# Side chains at the interface of a minibinder and a methyltransferase-domain protein

The target is an Actinomycetes protein containing a methylated-DNA-[protein]-cysteine S-methyltransferase DNA binding domain. Its site spans helices and loops, mixing small residues with arginines, acidic groups and hydrophobic side chains.

Target sequence: MASNDDYAESVLSVVERIPPGRVMTYGAIAEYLGAGGPRQVGSVMSHYGGPVPWHRVVNASGRVVPGHEQEALRRLREEGTPLRGDRVNLREALWWPDESDR

The binder has 84 residues and meets this site mainly through helix 3, helix 4 and the loop between them.

Starting binder sequence: EEWRERLRRDVEFAKRVLESPEVEKSEEEKEKMRRAFERALETVSEEQAELIIDKAESAKGNPSFFPRLFMQELEEVLDEILGQ

The two are predicted to dock like this:
Amino acid sequence: MASNDDYAESVLSVVERIPPGRVMTYGAIAEYLGAGGPRQVGSVMSHYGGPVPWHRVVNASGRVVPGHEQEALRRLREEGTPLRGDRVNLREALWWPDESDR
Amino acid sequence: EEWRERLRRDVEFAKRVLESPEVEKSEEEKEKMRRAFERALETVSEEQAELIIDKAESAKGNPSFFPRLFMQELEEVLDEILGQ
């Protein structure tokens, strides 16, 4: 039963840990897990991301999830996430899980 | 202009990372990246340059820096900026 469900659970677990005001990129999540790539993470978020803070996952240039831009930006603004126009300011907002976050 | 100099410095950083053994790109893919770097130096606006600079500076300040991740995401940014 090795399946995409195990990968999906791993992705969602990482996303749940992103603090308000911070973000990760799809690629960074894949790199943290050591598996898949940004497309595979994006697919998980599209199918299973509803109950996690999906607005805190952005692409490599800081753009929010396509199709939900207004809601994502609204939530990010409410959380004080550094923005530059309609993109997240990754220089200030990018977050990486480390051992101190456990 | 200070942003052009920052961009030039950060492109030089990216070129050095591109040659890292941890970057898993073929020589053809690396040459495509080198061409994209040169196009960016010649054509980008200040706002577009900020996207490149943000990626490079985030990598320099990140204790979890991974050359493969940096190059992958920089390539995505360049594709967006240069219309590829």

All structures and binding effects here are model predictions, and none is an experimental finding. Each variant is made from, and compared with, the best design so far, called the working design.

## The binder's helices 3 and 4

Is there any predicted binding penalty from arginine in place of the binder's Glu73? Yes, a large one. This helix 4 glutamate hydrogen-bonds to target Thr25 and rests against Thr25 and Ala60. With arginine, the binder cannot be placed reliably on the target. A longer, positive side chain is probably a poor substitute for a carboxylate that accepts a hydrogen bond.

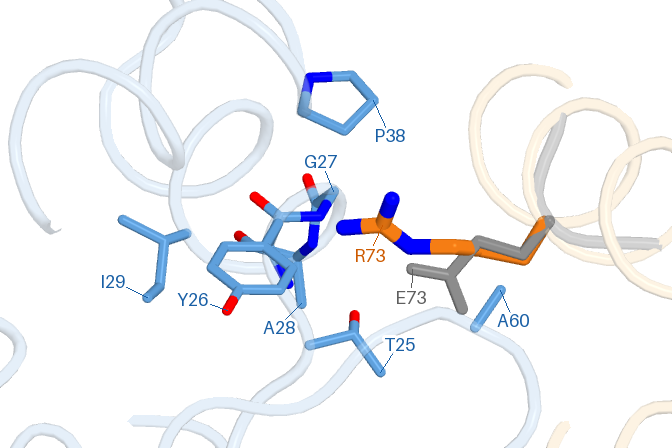
Arginine (orange) in place of binder Glu73 (gray), overlaid on the earlier pose, with target residues including Thr25, Pro38 and Ala60 in blue. These views use one predicted model apiece and draw its polar contacts as dashes; some don't hold up in repeat predictions, and the text doesn't count them.

Is a gain, a loss or no change expected from glutamine in place of the binder's Glu73? A large loss, with no dependable bound structure. Glutamine has nearly the same shape as glutamate and can still form hydrogen bonds, which suggests that the negative charge itself matters beside target Thr25.

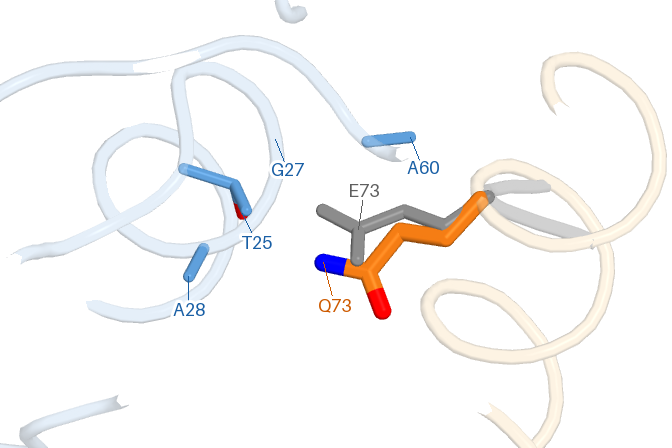
Glutamine in place of binder Glu73, overlaid on the earlier pose near target Thr25 and Ala60.

Is phenylalanine in place of the binder's Leu51 good or bad for predicted binding? Very bad. Leucine, on helix 3, lies against target Arg87, whereas the variant has no trustworthy placement. A rigid aromatic ring may fit poorly where the branched leucine sits.

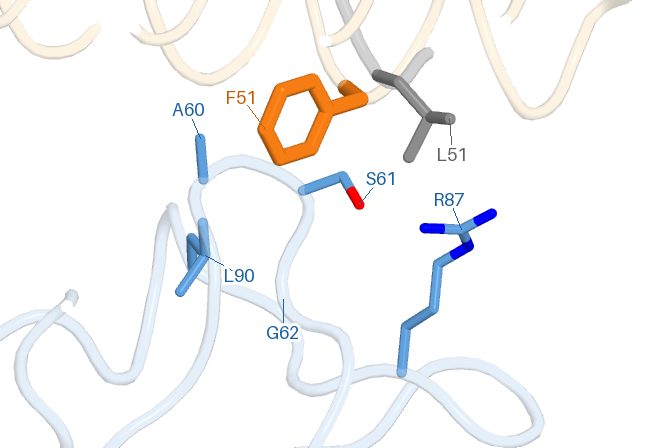
Phenylalanine in place of binder Leu51, superimposed on the earlier pose near target Ser61, Arg87 and Leu90.

What is the computed binding outcome of aspartate in place of the binder's Glu73? A sharp reduction, and the bound arrangement becomes uncertain. Aspartate keeps the charge but is one carbon shorter, so it may fail to reach target Thr25. Taken with the glutamine result, this implies that both charge and length count.

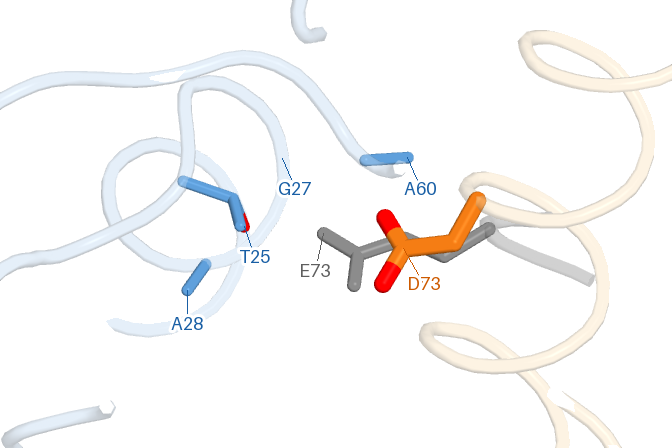
Aspartate in place of binder Glu73, with target Thr25, Gly27, Ala28 and Ala60.

Does serine in place of the binder's Leu51 carry a predicted penalty? Yes, a heavy one. The complex is too uncertain to show new contacts, but a small, polar serine would offer little of the nonpolar surface that leucine lays against target Arg87.

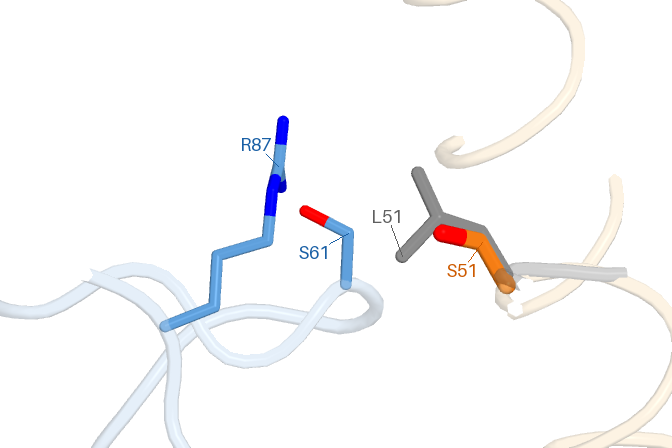
Serine in place of binder Leu51, overlaid on the earlier pose beside target Ser61 and Arg87.

Does modelled binding gain, lose or hold steady with leucine in place of the binder's Glu80? It loses a great deal. From helix 4, the glutamate hydrogen-bonds to target Ser61 and forms salt bridges with Arg63 and Arg87. Leucine can make neither kind of interaction, which plausibly explains why the variant finds no convincing position on the target.

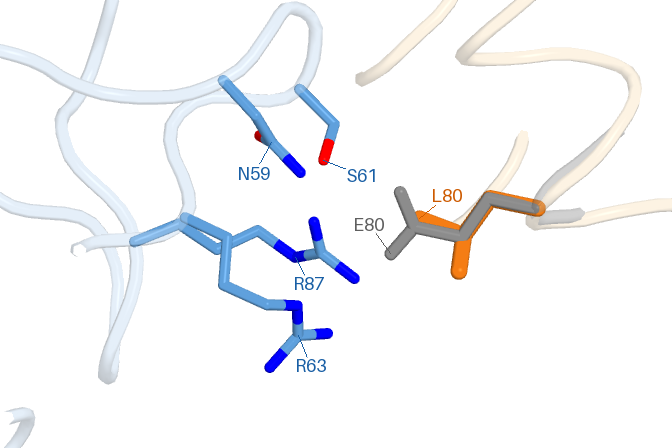
Leucine in place of binder Glu80, set on the earlier pose among target Ser61, Arg63 and Arg87.

Is tryptophan in place of the binder's Leu69 expected to be good or bad for binding? Decidedly bad. This helix 4 leucine fits against a target helix at Gly27, Ala28 and Glu31, and the variant yields no reliable complex. Glycine and alanine let helices approach closely, probably leaving too little room for an indole ring.

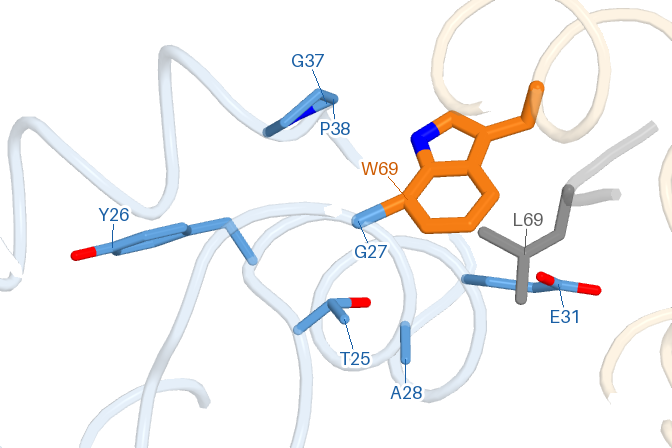
Tryptophan in place of binder Leu69, with target Gly27, Ala28, Glu31 and Pro38.

What happens to predicted binding with tyrosine in place of the binder's Arg68? It falls steeply. The arginine, also on helix 4, forms a salt bridge with target Glu31, while the tyrosine variant's placement is unresolved. Losing the charge pair is one possible cause, and accommodating a bulky ring is another. The starting sequence remains the working design.

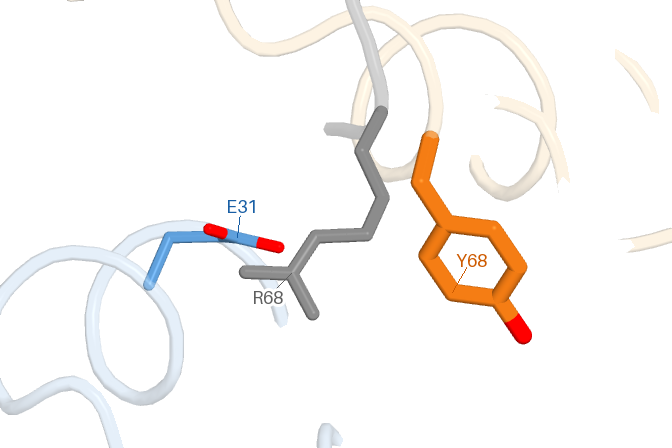
Tyrosine in place of binder Arg68, with target Glu31.

## The binder's loop beside target Trp96

Is there any computed binding penalty from arginine in place of the binder's Ser64? None; it is a bonus, and the mutation joins the working design. Serine touches target Trp96 and hydrogen-bonds to it, while arginine keeps the contact without the hydrogen bond. That change alone does not explain the gain, though arginine can interact favorably with an aromatic ring and may be attracted to nearby target Asp98.

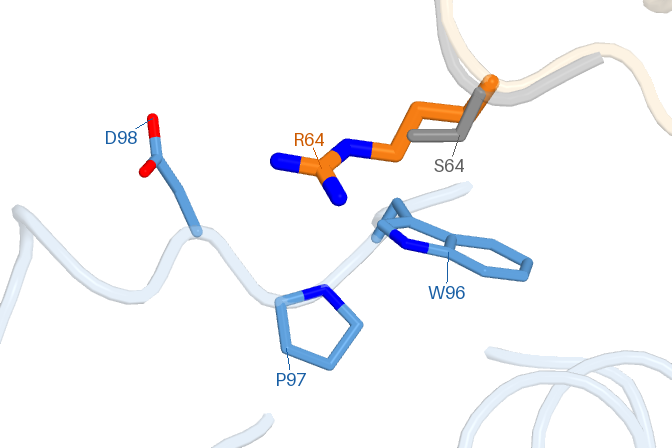
Arginine in place of binder Ser64, with target Trp96, Pro97 and Asp98.

## Around target Arg87, Thr25 and Ala60

Is a gain, a loss or no change predicted for tryptophan in place of the binder's Leu51? A large loss. Tryptophan retains leucine's contact with target Arg87 and also reaches Ser61, but the salt bridge between binder Arg68 and target Glu31 disappears. The large ring may shift the binder enough to disturb another part of the interface.

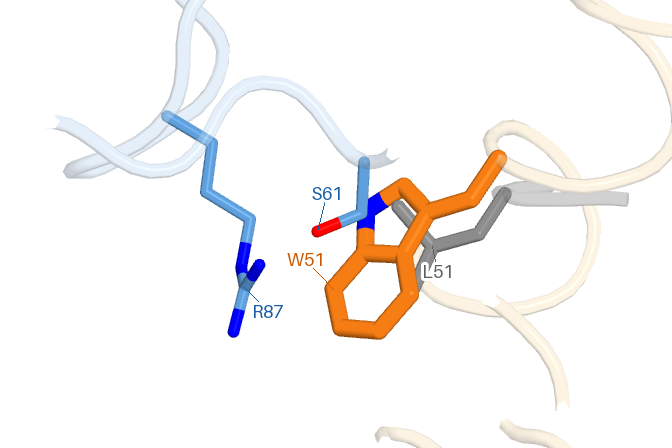
Tryptophan in place of binder Leu51, with target Ser61 and Arg87.

With Arg64 now in the binder, is aspartate in place of its Glu73 good or bad for modelled binding? Very bad again. In the working design, the glutamate keeps its contacts with target Thr25 and Ala60 and also hydrogen-bonds to the backbone of Ala28. Aspartate leaves the binding arrangement in doubt, so the improved loop apparently cannot compensate for the shorter reach.

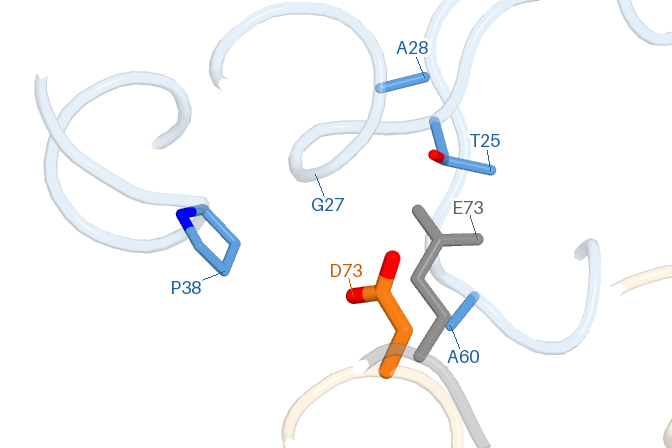
Aspartate in place of binder Glu73, with target Thr25, Ala28, Pro38 and Ala60.

What is the expected binding outcome of aspartate in place of the binder's Leu51? A large reduction. Leucine's packing gives way to salt bridges with target Arg84 and Arg87. Elsewhere, binder Arg64 pairs with target Asp98, and binder Glu80 settles against target Arg63. These contacts look favorable and do not account for the result. Perhaps the new charge pairs cannot repay the lost nonpolar contact and the cost of stripping water from a carboxylate.

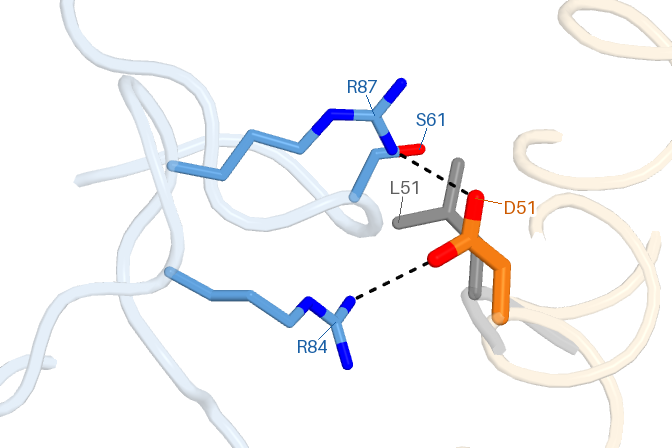
Aspartate in place of binder Leu51, with target Ser61, Arg84 and Arg87.

Is a binding penalty predicted for tyrosine in place of the binder's Glu76? Yes, a severe one. The helix 4 glutamate simply leans on target Ala60, yet the tyrosine variant cannot be positioned with any certainty. That modest contact says little about why, although the ring could crowd this target loop.

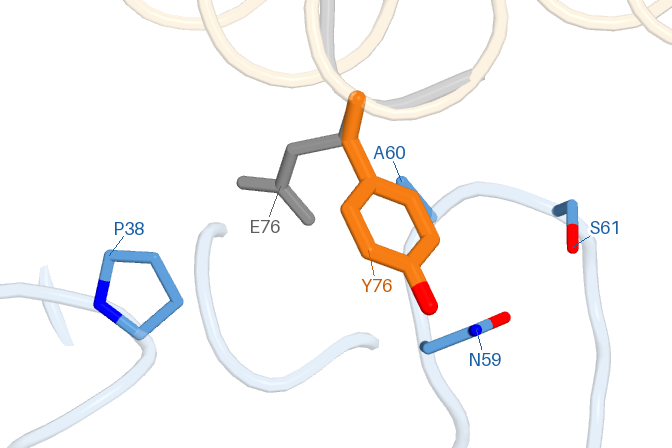
Tyrosine in place of binder Glu76, overlaid on the earlier pose near target Asn59, Ala60 and Ser61.

Does lysine in place of the binder's Glu73 bring a computed gain, a loss or no change? A large loss, with no credible bound structure. Lysine reverses the charge and cannot accept hydrogen bonds from target Thr25 or the Ala28 backbone. Like the other mutations here, it points to a need for a carboxylate at glutamate's length.

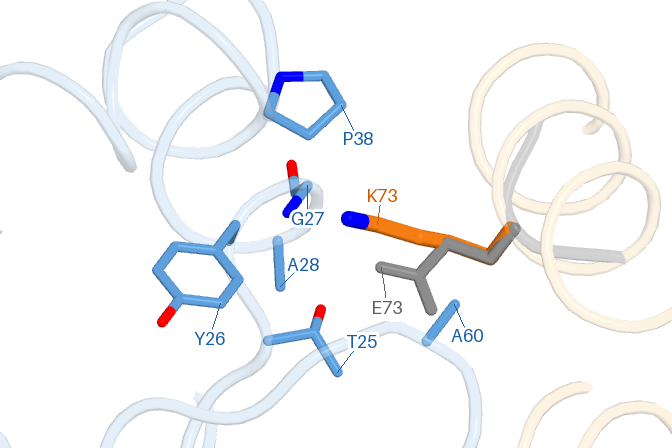
Lysine in place of binder Glu73, superimposed on the earlier pose near target Thr25, Ala28 and Ala60.

## The binder's loop between target Glu31 and Trp96

Is threonine in place of the binder's Phe66 good or bad for predicted binding? Very good, and it is carried forward with Arg64. In the working design, phenylalanine rests on target Trp96, whereas threonine hydrogen-bonds to target Glu31. A small hydroxyl-bearing side chain probably suits the neighboring carboxylate better than a large nonpolar ring does, even at the price of an aromatic contact.

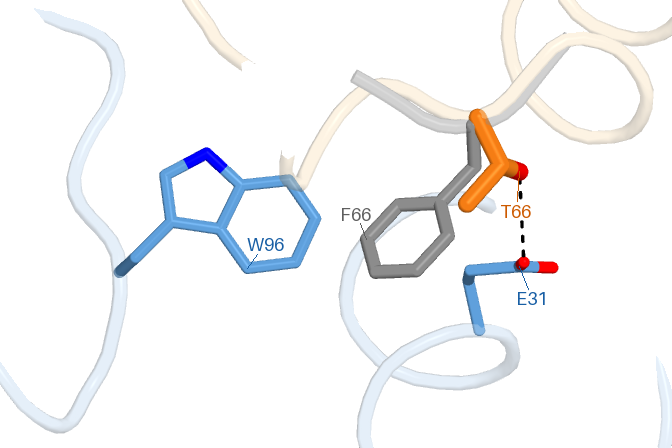
Threonine in place of binder Phe66, with target Glu31 and Trp96.

## The binder's helix 3 beside target Leu90 and Arg91

What is the modelled binding outcome of arginine in place of the binder's Gly61? A large reduction. Glycine makes no consistent contact with the target, while arginine brings a positive charge close to target Arg91. Repulsion is the likely cause, although losing glycine's backbone freedom near the end of the helix may contribute.

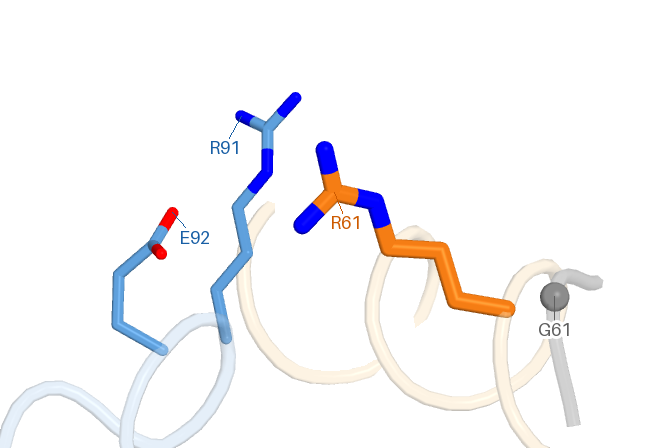
Arginine in place of binder Gly61, with target Arg91 and Glu92.

Is any binding penalty expected from isoleucine in place of the binder's Ser58? None; it brings a benefit and enters the working design. Serine only grazes target Leu90 and Arg91, whereas isoleucine nestles against both and reaches Leu94. Binder Lys55 also gains packing against target Ala60. The larger hydrophobic side chain appears to fill space that serine leaves open beside the target's leucines.

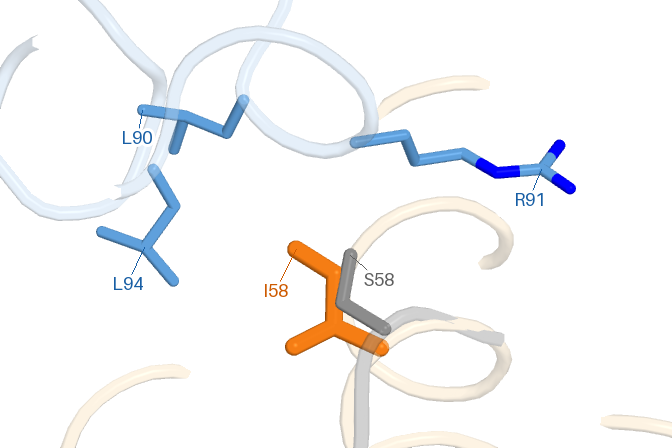
Isoleucine in place of binder Ser58, with target Leu90, Arg91 and Leu94.

Is the prediction a gain, a loss or no change for leucine in place of the binder's Lys55? No meaningful change, so the working design keeps lysine. Lysine lies against target Ala60 and hydrogen-bonds to its backbone, while leucine merely brushes Ala60 and Leu90. The hydrogen bond may be worth little overall, since water can satisfy the same groups when the proteins are apart.

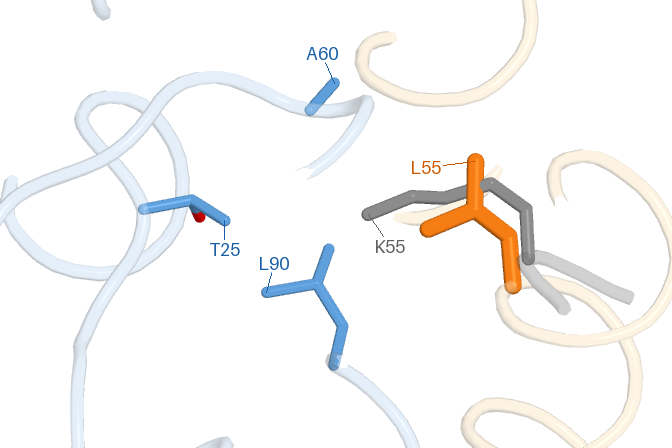
Leucine in place of binder Lys55, with target Thr25, Ala60 and Leu90.

## The whole interface

The best design carries arginine in place of Ser64, threonine in place of Phe66 and isoleucine in place of Ser58. Its predicted binding is far better than that of the starting design, and its interface is modelled with confidence.

Final binder sequence: EEWRERLRRDVEFAKRVLESPEVEKSEEEKEKMRRAFERALETVSEEQAELIIDKAEIAKGNPRFTPRLFMQELEEVLDEILGQ

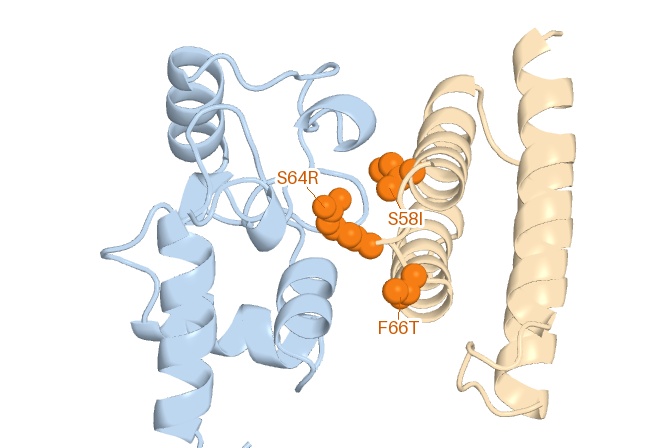
The final complex, with the target in pale blue, the binder in pale orange and the side chains that differ from the start as orange spheres.

On the binder's helix 4, the predictions favor keeping the existing chemistry. The best-supported requirement is glutamate at position 73, facing target Thr25, where shorter, neutral and positive replacements all fare far worse. Binder Glu80 suits target Ser61, Arg63 and Arg87, and binder Arg68 complements target Glu31. Binder Leu69 and Glu76 are preferred to the aromatic residues tried in their places.

On helix 3, the predictions favor medium-sized aliphatic side chains: binder Leu51 against target Ser61 and Arg87, and binder Ile58 against target Leu90, Arg91 and Leu94. Position 55 accepts either lysine or leucine. Binder Glu50 and Asp54 pair with target Arg84, though no variant tests their importance.

In the binder's loop, the favored residues are a small hydrogen-bond donor, Thr66, for target Glu31, and Arg64, which in the final model lies against target Trp96 and forms a salt bridge with Asp98.

The predictions argue against removing the binder's matched charges, adding positive charge at position 61 beside target Arg91, and putting aromatic, small polar or acidic residues at position 51, even when they appear to add contacts.